Substitutions in a minibinder against a DUF7793 domain-containing protein

The target was a DUF7793 domain-containing protein from Oceanospirillales.

Target sequence: MAMGDRPVSWLTEDGILCHDLTGYRHLSMDLIRYLSRQHVLLTDGRPARVMVLADDLLTVDFEVQLFASRAWVSKLIASLAVVCHSFVIQHLTSMFISYHAPSYPVRVFTCRQEAEDWSRSVTEPDKR

Starting binder sequence: MKDKEIVKEIRKIYKKIKAIKGGKDEETIKLYKKLYEEVVKLMLKLDKNGNDEELKKIFYDVFIN

A model of the two together, with the target as the first chain:
């Protein structure tokens, strides 16, 4: 279903970069590379507060966590909100925070509105 | 494998991950990748509704305390 269609990414009026991963069961390196390209295109290569709708995800590749912790990637992410009900994704996110200690705040939510509210509370990224 | 046995195995793997935490050398990353993938396999075998709170407690006990 979702394998032939690309995920939907957009900027809200408040400048939050959203990725809707509905229909994707696995966050692979191919998928994260696509999302990274969408980030650059939609923000003109600038940092953004990011929200990911991840209710259908079951797993995340190990290499994706390495990718998300790289310095140049970390400079593009002002915050990361993950919206999901999966306990596996919640635990993998906790492991990411603990082991890789990303420079940006990361939180998991089961409610999209709470994730949006939290993302808005993060200081808008500085152009520099 | 029963859920309680799977949870015990996850705790053991979490302790191994804590022992190497933050290591960035190639050999440590390879070991962490192996441990990460083992944890994912075990979590996928669990009954989600019966184990979420216990897994949260185990994570907290190992990585936060």
């Amino acid at each position: 279903m979702a394998m032939g269609d690309r995920p939907v990414s957009w900027l809200t009026e408040d400048g939050i970069l959203c990725h809707d991963l509905t229909g994707y069961r696995h966050l692979s390196m191919d998928l994260i590379r696509y999302l990274s390209r969408q980030h650059v295109l939609l923000t003109d290569g600038r940092p953004a507060r990011v929200m990911v709708l991840a209710d259908d995800l079951l797993t995340v590749d190990f290499e994706v966590q390495l990718f998300a912790s790289r310095a140049w990637v970390s400079k593009l992410i002002a915050s990361l909100a993950v919206v999901c009900h999966s306990f596996v994704i919640q635990h993998l996110t906790s492991m990411f925070i603990s082991y890789h200690a990303p420079s940006y705040p990361v939180r998991v939510f089961t409610c999209r509105q709470e994730a949006e509210d939290w993302s808005r509370s993060v200081t808008e990224p500085d152009k520099r | 494998m029963k859920d309680k046995e799977i949870v015990k195995e996850i705790r053991k793997i979490y302790k191994k991950i804590k022992a190497i935490k933050g290591g960035k050398d190639e050999e440590t990353i390879k070991l962490y990748k192996k441990l990460y993938e083992e944890v994912v396999k075990l979590m996928l075998k669990l009954d989600k509704n019966g184990n979420d709170e216990e897994l949260k407690k185990i994570f907290y006990d190992v990585f936060i305390n």

All structures and binding changes described here were computed, and none was measured.

The first variant changed T to L at position 28, in binder helix 2, and its predicted binding trailed far behind that of the starting design, the current lead. T28 had only grazed target Y99, yet with leucine the binder could not be placed reliably. So marginal a contact does not explain the loss.

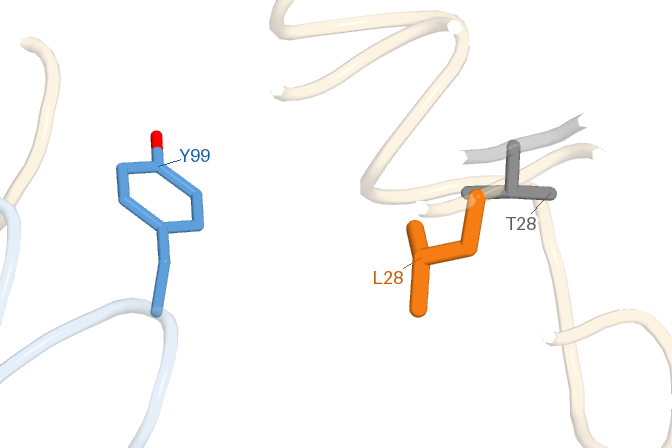
T to L at position 28 near target Y99, with the old side chain gray, the new one orange and the target blue. Dashes in these pictures mark polar contacts in a single prediction; the discussion ignores those that don't recur across predictions.

Changing Y to G at position 36, in helix 2, produced much weaker predicted binding and no dependable model of the complex. The tyrosine had lain against target D61, F62, Q65 and L92, hydrogen bonding to Q65 and the V60 backbone. Glycine probably removed an anchor, and its flexibility may also have loosened the helix.

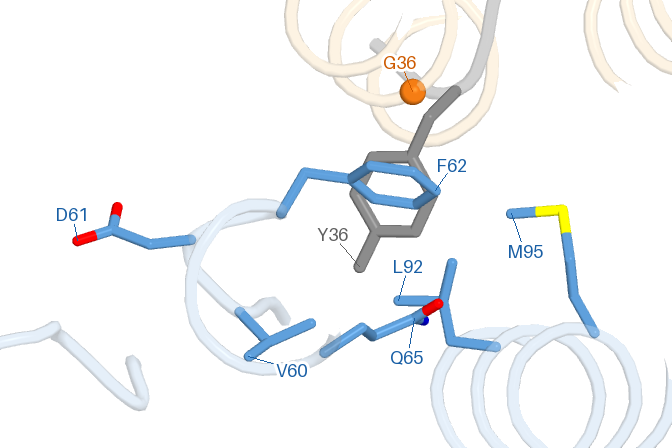
Y to G at position 36, with target V60, D61, F62, Q65, L92 and M95.

With L to D at position 46 (helix 2) and F to Y at position 59 (helix 3), the predicted advantage went to the current lead by a wide margin. Aspartate lost the leucine's faint contact with target F87, while the ring at 59 shifted from target S94 and M95 to H91 and S94. Both substitutions added polarity to hydrophobic positions, and either could have been responsible.

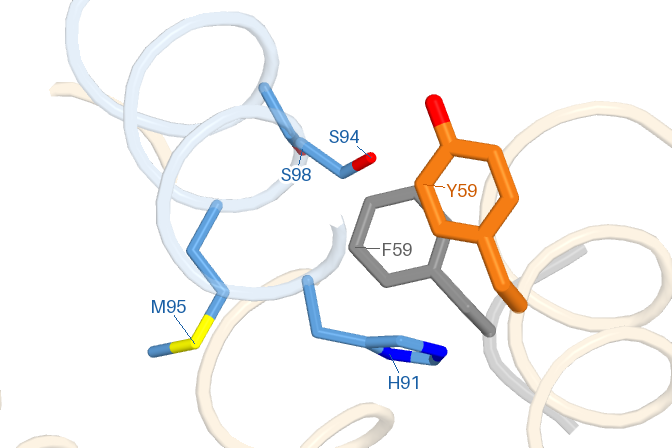
F to Y at position 59, with target H91, S94, M95 and S98.

Predicted binding by the variant with E to K at position 53, in helix 3, resembled that of the current lead, which stayed in place. Neither side chain held a contact with the target, which probably explains why reversing the charge mattered little.

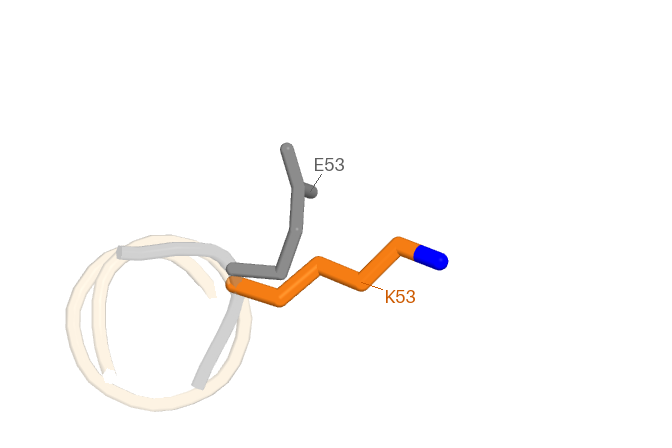
E to K at position 53, with no target residue close enough to draw.

Combining V to P at position 40 (helix 2) with F to R at position 59 left predicted binding essentially unaltered, and neither was kept. Proline retained the valine's contact with target L92 and exchanged T59 for V88. Arginine left target M95, lay along Q90, H91 and S94, and hydrogen bonded to S94. Gains and losses may have balanced, even though proline usually strains a helix.

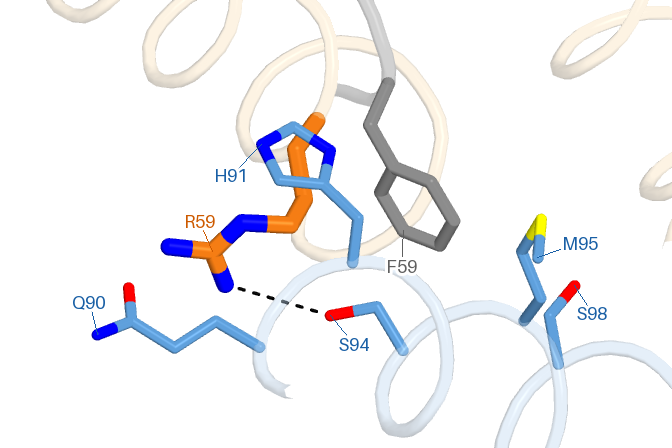
F to R at position 59, with target Q90, H91, S94, M95 and S98.

For M to A at position 43 with L to A at position 46, both in helix 2, the prediction strongly favored the current lead. M43 had rested against target V88 and H91, whereas alanine only brushed F87 and V88, and position 46 lost its slight contact. Shortening both side chains probably left this patch poorly filled, despite new contacts from neighboring binder residues.

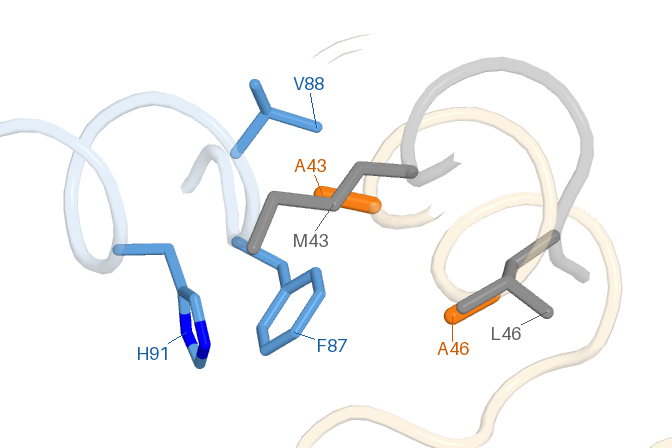
M to A at position 43 and L to A at position 46, with target F87, V88 and H91.

The variant with Y to I at position 32, in helix 2, fell far below the current lead in predicted binding. Isoleucine still reached target F62 and Y99, as tyrosine had. However, binder G23 lost its backbone hydrogen bond to target Y99, and binder I29 left target F62 and L66. The tyrosine's shape apparently helped to seat the surrounding residues.

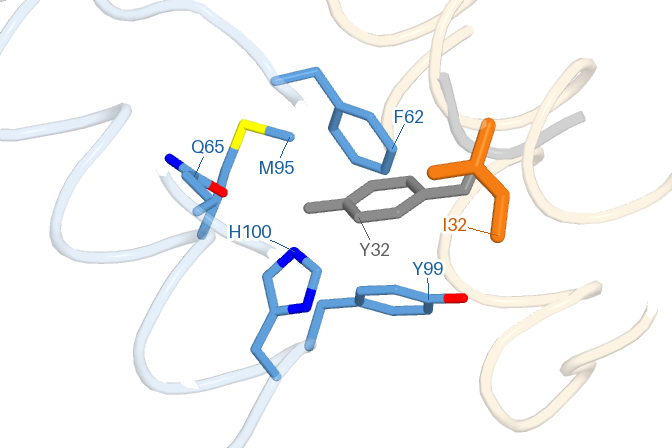
Y to I at position 32, with target F62, Q65, M95, Y99 and H100.

Changing Y to E at position 14 (helix 1) and F to M at position 59 produced little change in predicted binding, and the current lead stood. Glutamate gave up the tyrosine's hydrogen bond to target H91 and its contact with M95, while methionine moved from target S94 and M95 to F87. New contacts, of binder M43 with target F87 and binder F63 with target H91, may have compensated.

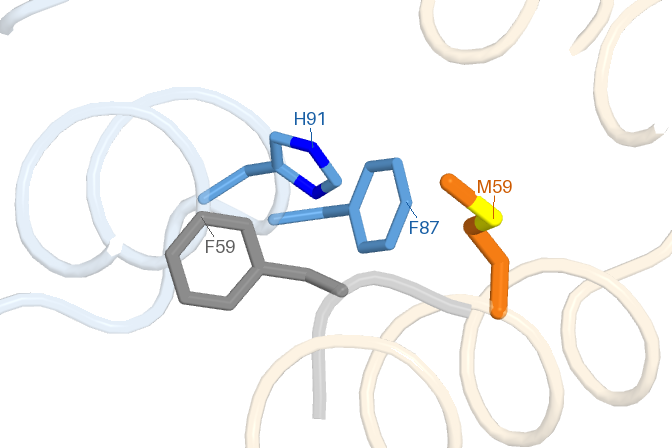
F to M at position 59 near target F87 and H91, with the old binder laid onto the new pose.

With K to R at position 21, in the loop after helix 1, the predicted advantage went to the variant, which became the current lead. Lysine had made no lasting contact, but arginine lay against target S98 and Y99 and hydrogen bonded to S98. The charge was unchanged, so the gain probably came from the flat guanidinium group, which suits both polar and aromatic neighbors.

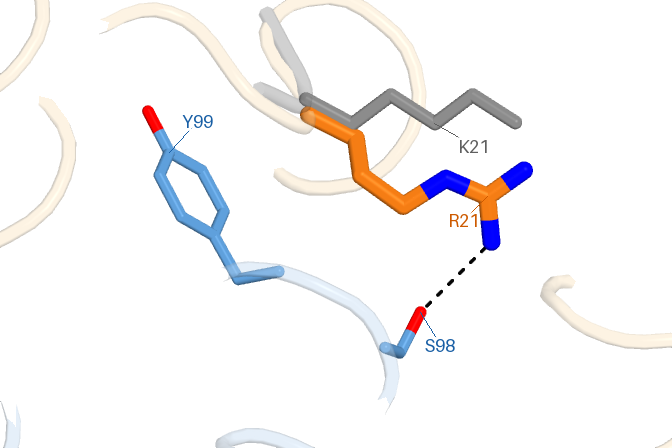
K to R at position 21, with target S98 and Y99.

Predicted binding by the variant with G to I at loop position 22 and Y to W at position 32 was far weaker than that of the current lead. Isoleucine turned a glancing contact with target Y99 into a fuller one, and tryptophan added target H100 to F62 and Y99. Yet binder I20 left Y99, and binder R21 lost its hold on S98. The added bulk may have displaced the loop.

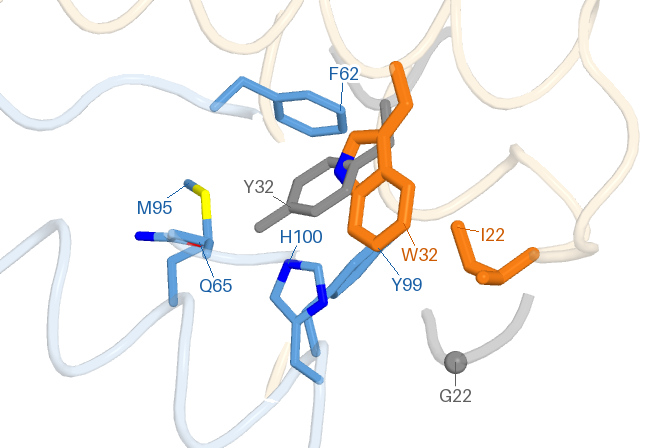
Y to W at position 32 and G to I at position 22, with target F62, Q65, M95, Y99 and H100.

Changing L to F at position 46 and L to I at position 55 (helix 3) produced weaker predicted binding. Phenylalanine met target F87 more fully than leucine had, isoleucine kept target F87 and H91, and binder K56 gained H91. These contacts do not account for the decline.

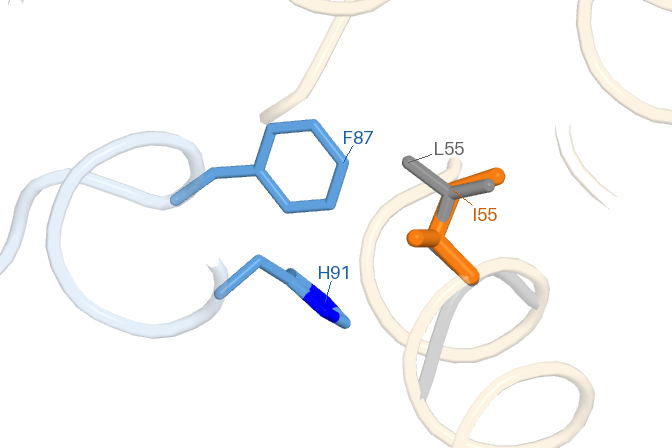
L to I at position 55, with target F87 and H91.

For R to F at position 21 with K to Y at position 33 (helix 2), the prediction heavily favored the current lead, and no reliable arrangement emerged. R21 had hydrogen bonded to target S98, while K33 had touched target F62 and formed a salt bridge with E63. Neutral rings could replace neither positive charge, a plausible cause of the loss.

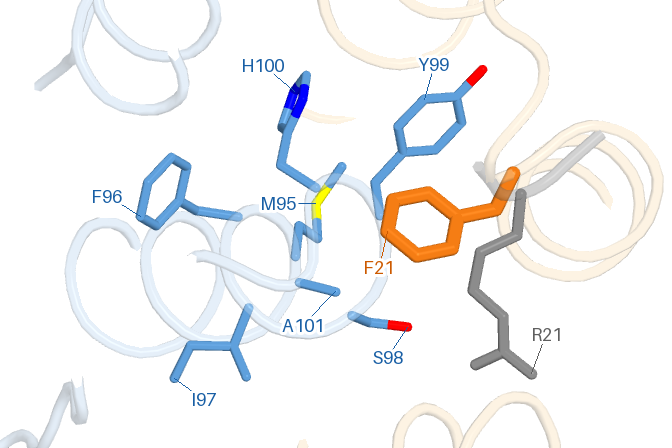
R to F at position 21, laid onto the earlier design's pose, with target M95 through A101.

The variant with R to G at position 21 and K to D at position 33 also lagged far behind in predicted binding, with its placement uncertain. Glycine removed the side chain that had reached target S98 and Y99. Aspartate put a negative charge where the salt bridge to target E63 had been, probably causing repulsion, although the two effects could not be separated.

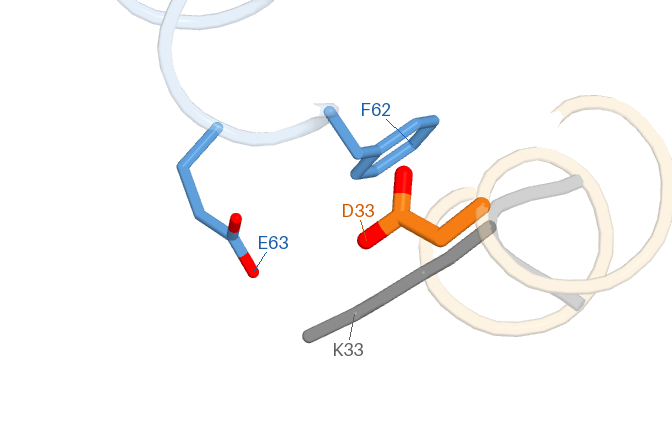
K to D at position 33, laid onto the earlier design's pose, with target F62 and E63.

Changing Y to E at position 32 and V to E at position 40 produced much weaker predicted binding and no trustworthy complex. The original residues had covered target F62 and Y99, and target L92, respectively. Burying carboxylates against such nonpolar surfaces would be expected to be costly.

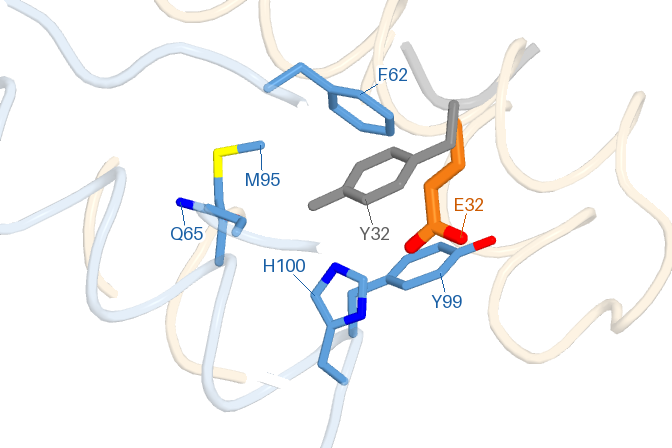
Y to E at position 32, laid onto the earlier design's pose, with target F62, Q65, M95, Y99 and H100.

With K to R at position 33 and V to A at position 39, both in helix 2, the predicted advantage lay with the variant, and it became the current lead. Arginine preserved the F62 contact and E63 salt bridge on the target and also nestled against E63. Alanine relinquished target M95, while binder Y14 gained contact with M95 and H91. Binder Y32 gained a hydrogen bond to target Q65, though R21 lost its bond to S98. A closer fit at E63 or extra room near M95 could have helped.

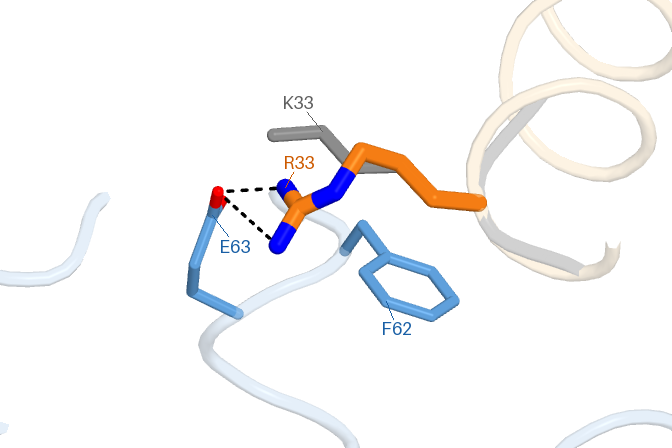
K to R at position 33, with target F62 and E63.

Predicted binding by the variant with Y to Q at position 14 and K to E at position 18, both in helix 1, trailed far behind the current lead. Glutamine kept the hydrogen bond to target H91 but lost M95. Glutamate only skimmed target S98, where lysine had made no contact, and binder L55 and I58 lost their contacts with the target's F87 and H91 patch. Either the missing ring or the charge reversal may have unsettled the fit.

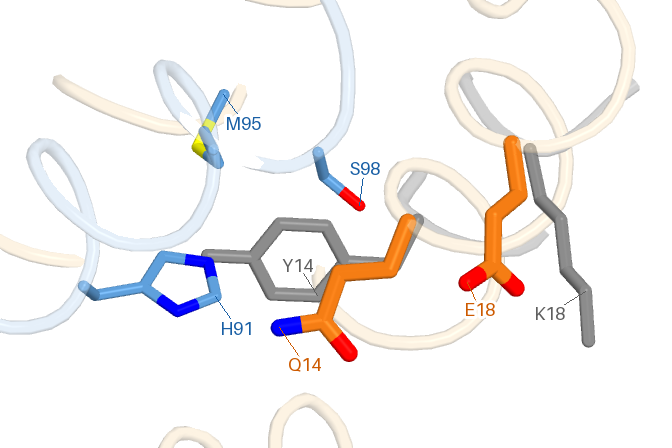
Y to Q at position 14 and K to E at position 18, with target H91, M95 and S98.

Pairing Y to Q at position 14 with A to V at position 39 produced weaker predicted binding. Valine regained target M95, but glutamine lost H91 and scarcely reached M95. The hydrogen bond to target Q65 passed from binder Y32 to Y36. Restoring valine apparently could not make up for the ring, although the earlier tie with glutamate at 14 suggests that tyrosine's value depends on its surroundings.

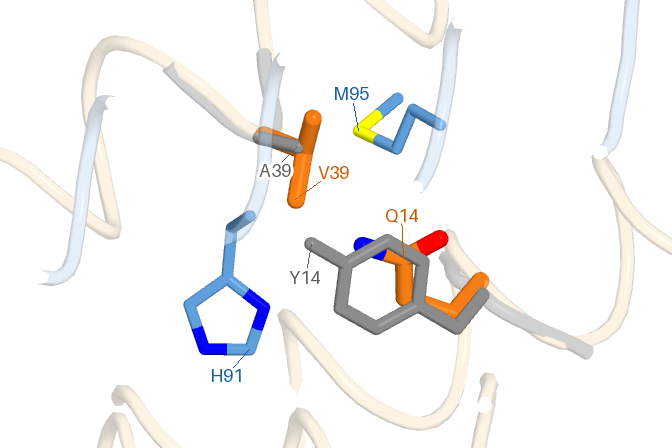
Y to Q at position 14 and A to V at position 39, with target H91 and M95.

The best design carried K to R at positions 21 and 33 and V to A at position 39. It was predicted to bind far better than the starting design, with a confidently modelled interface.

Final binder sequence: MKDKEIVKEIRKIYKKIKAIRGGKDEETIKLYRKLYEEAVKLMLKLDKNGNDEELKKIFYDVFIN

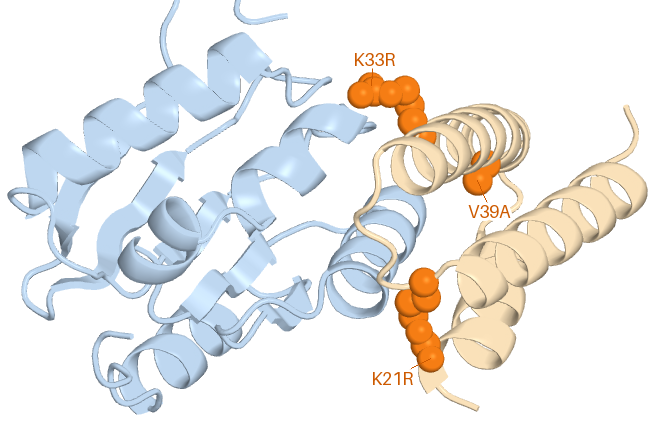
The final complex, with the target pale blue, the binder pale orange and the side chains that differ from the start as orange spheres.

Overall, the predictions favored tyrosines at binder positions 32 and 36, covering target F62, L92 and Y99 and hydrogen bonding to Q65 and the V60 backbone. They favored arginine at 21 beside target S98 and Y99. With less certainty, because the substitutions came in pairs, they favored arginine at 33 opposite target E63, alanine at 39, tyrosine at 14 against target H91 and M95, and methionine at 43 against V88 and H91. Binder positions 53 and 59 appeared more tolerant. The changes to avoid were leucine at 28, glycine at 36 and replacement of Y32, and probably also acidic residues at 33 or 40, bulk at 22 and replacement of L46.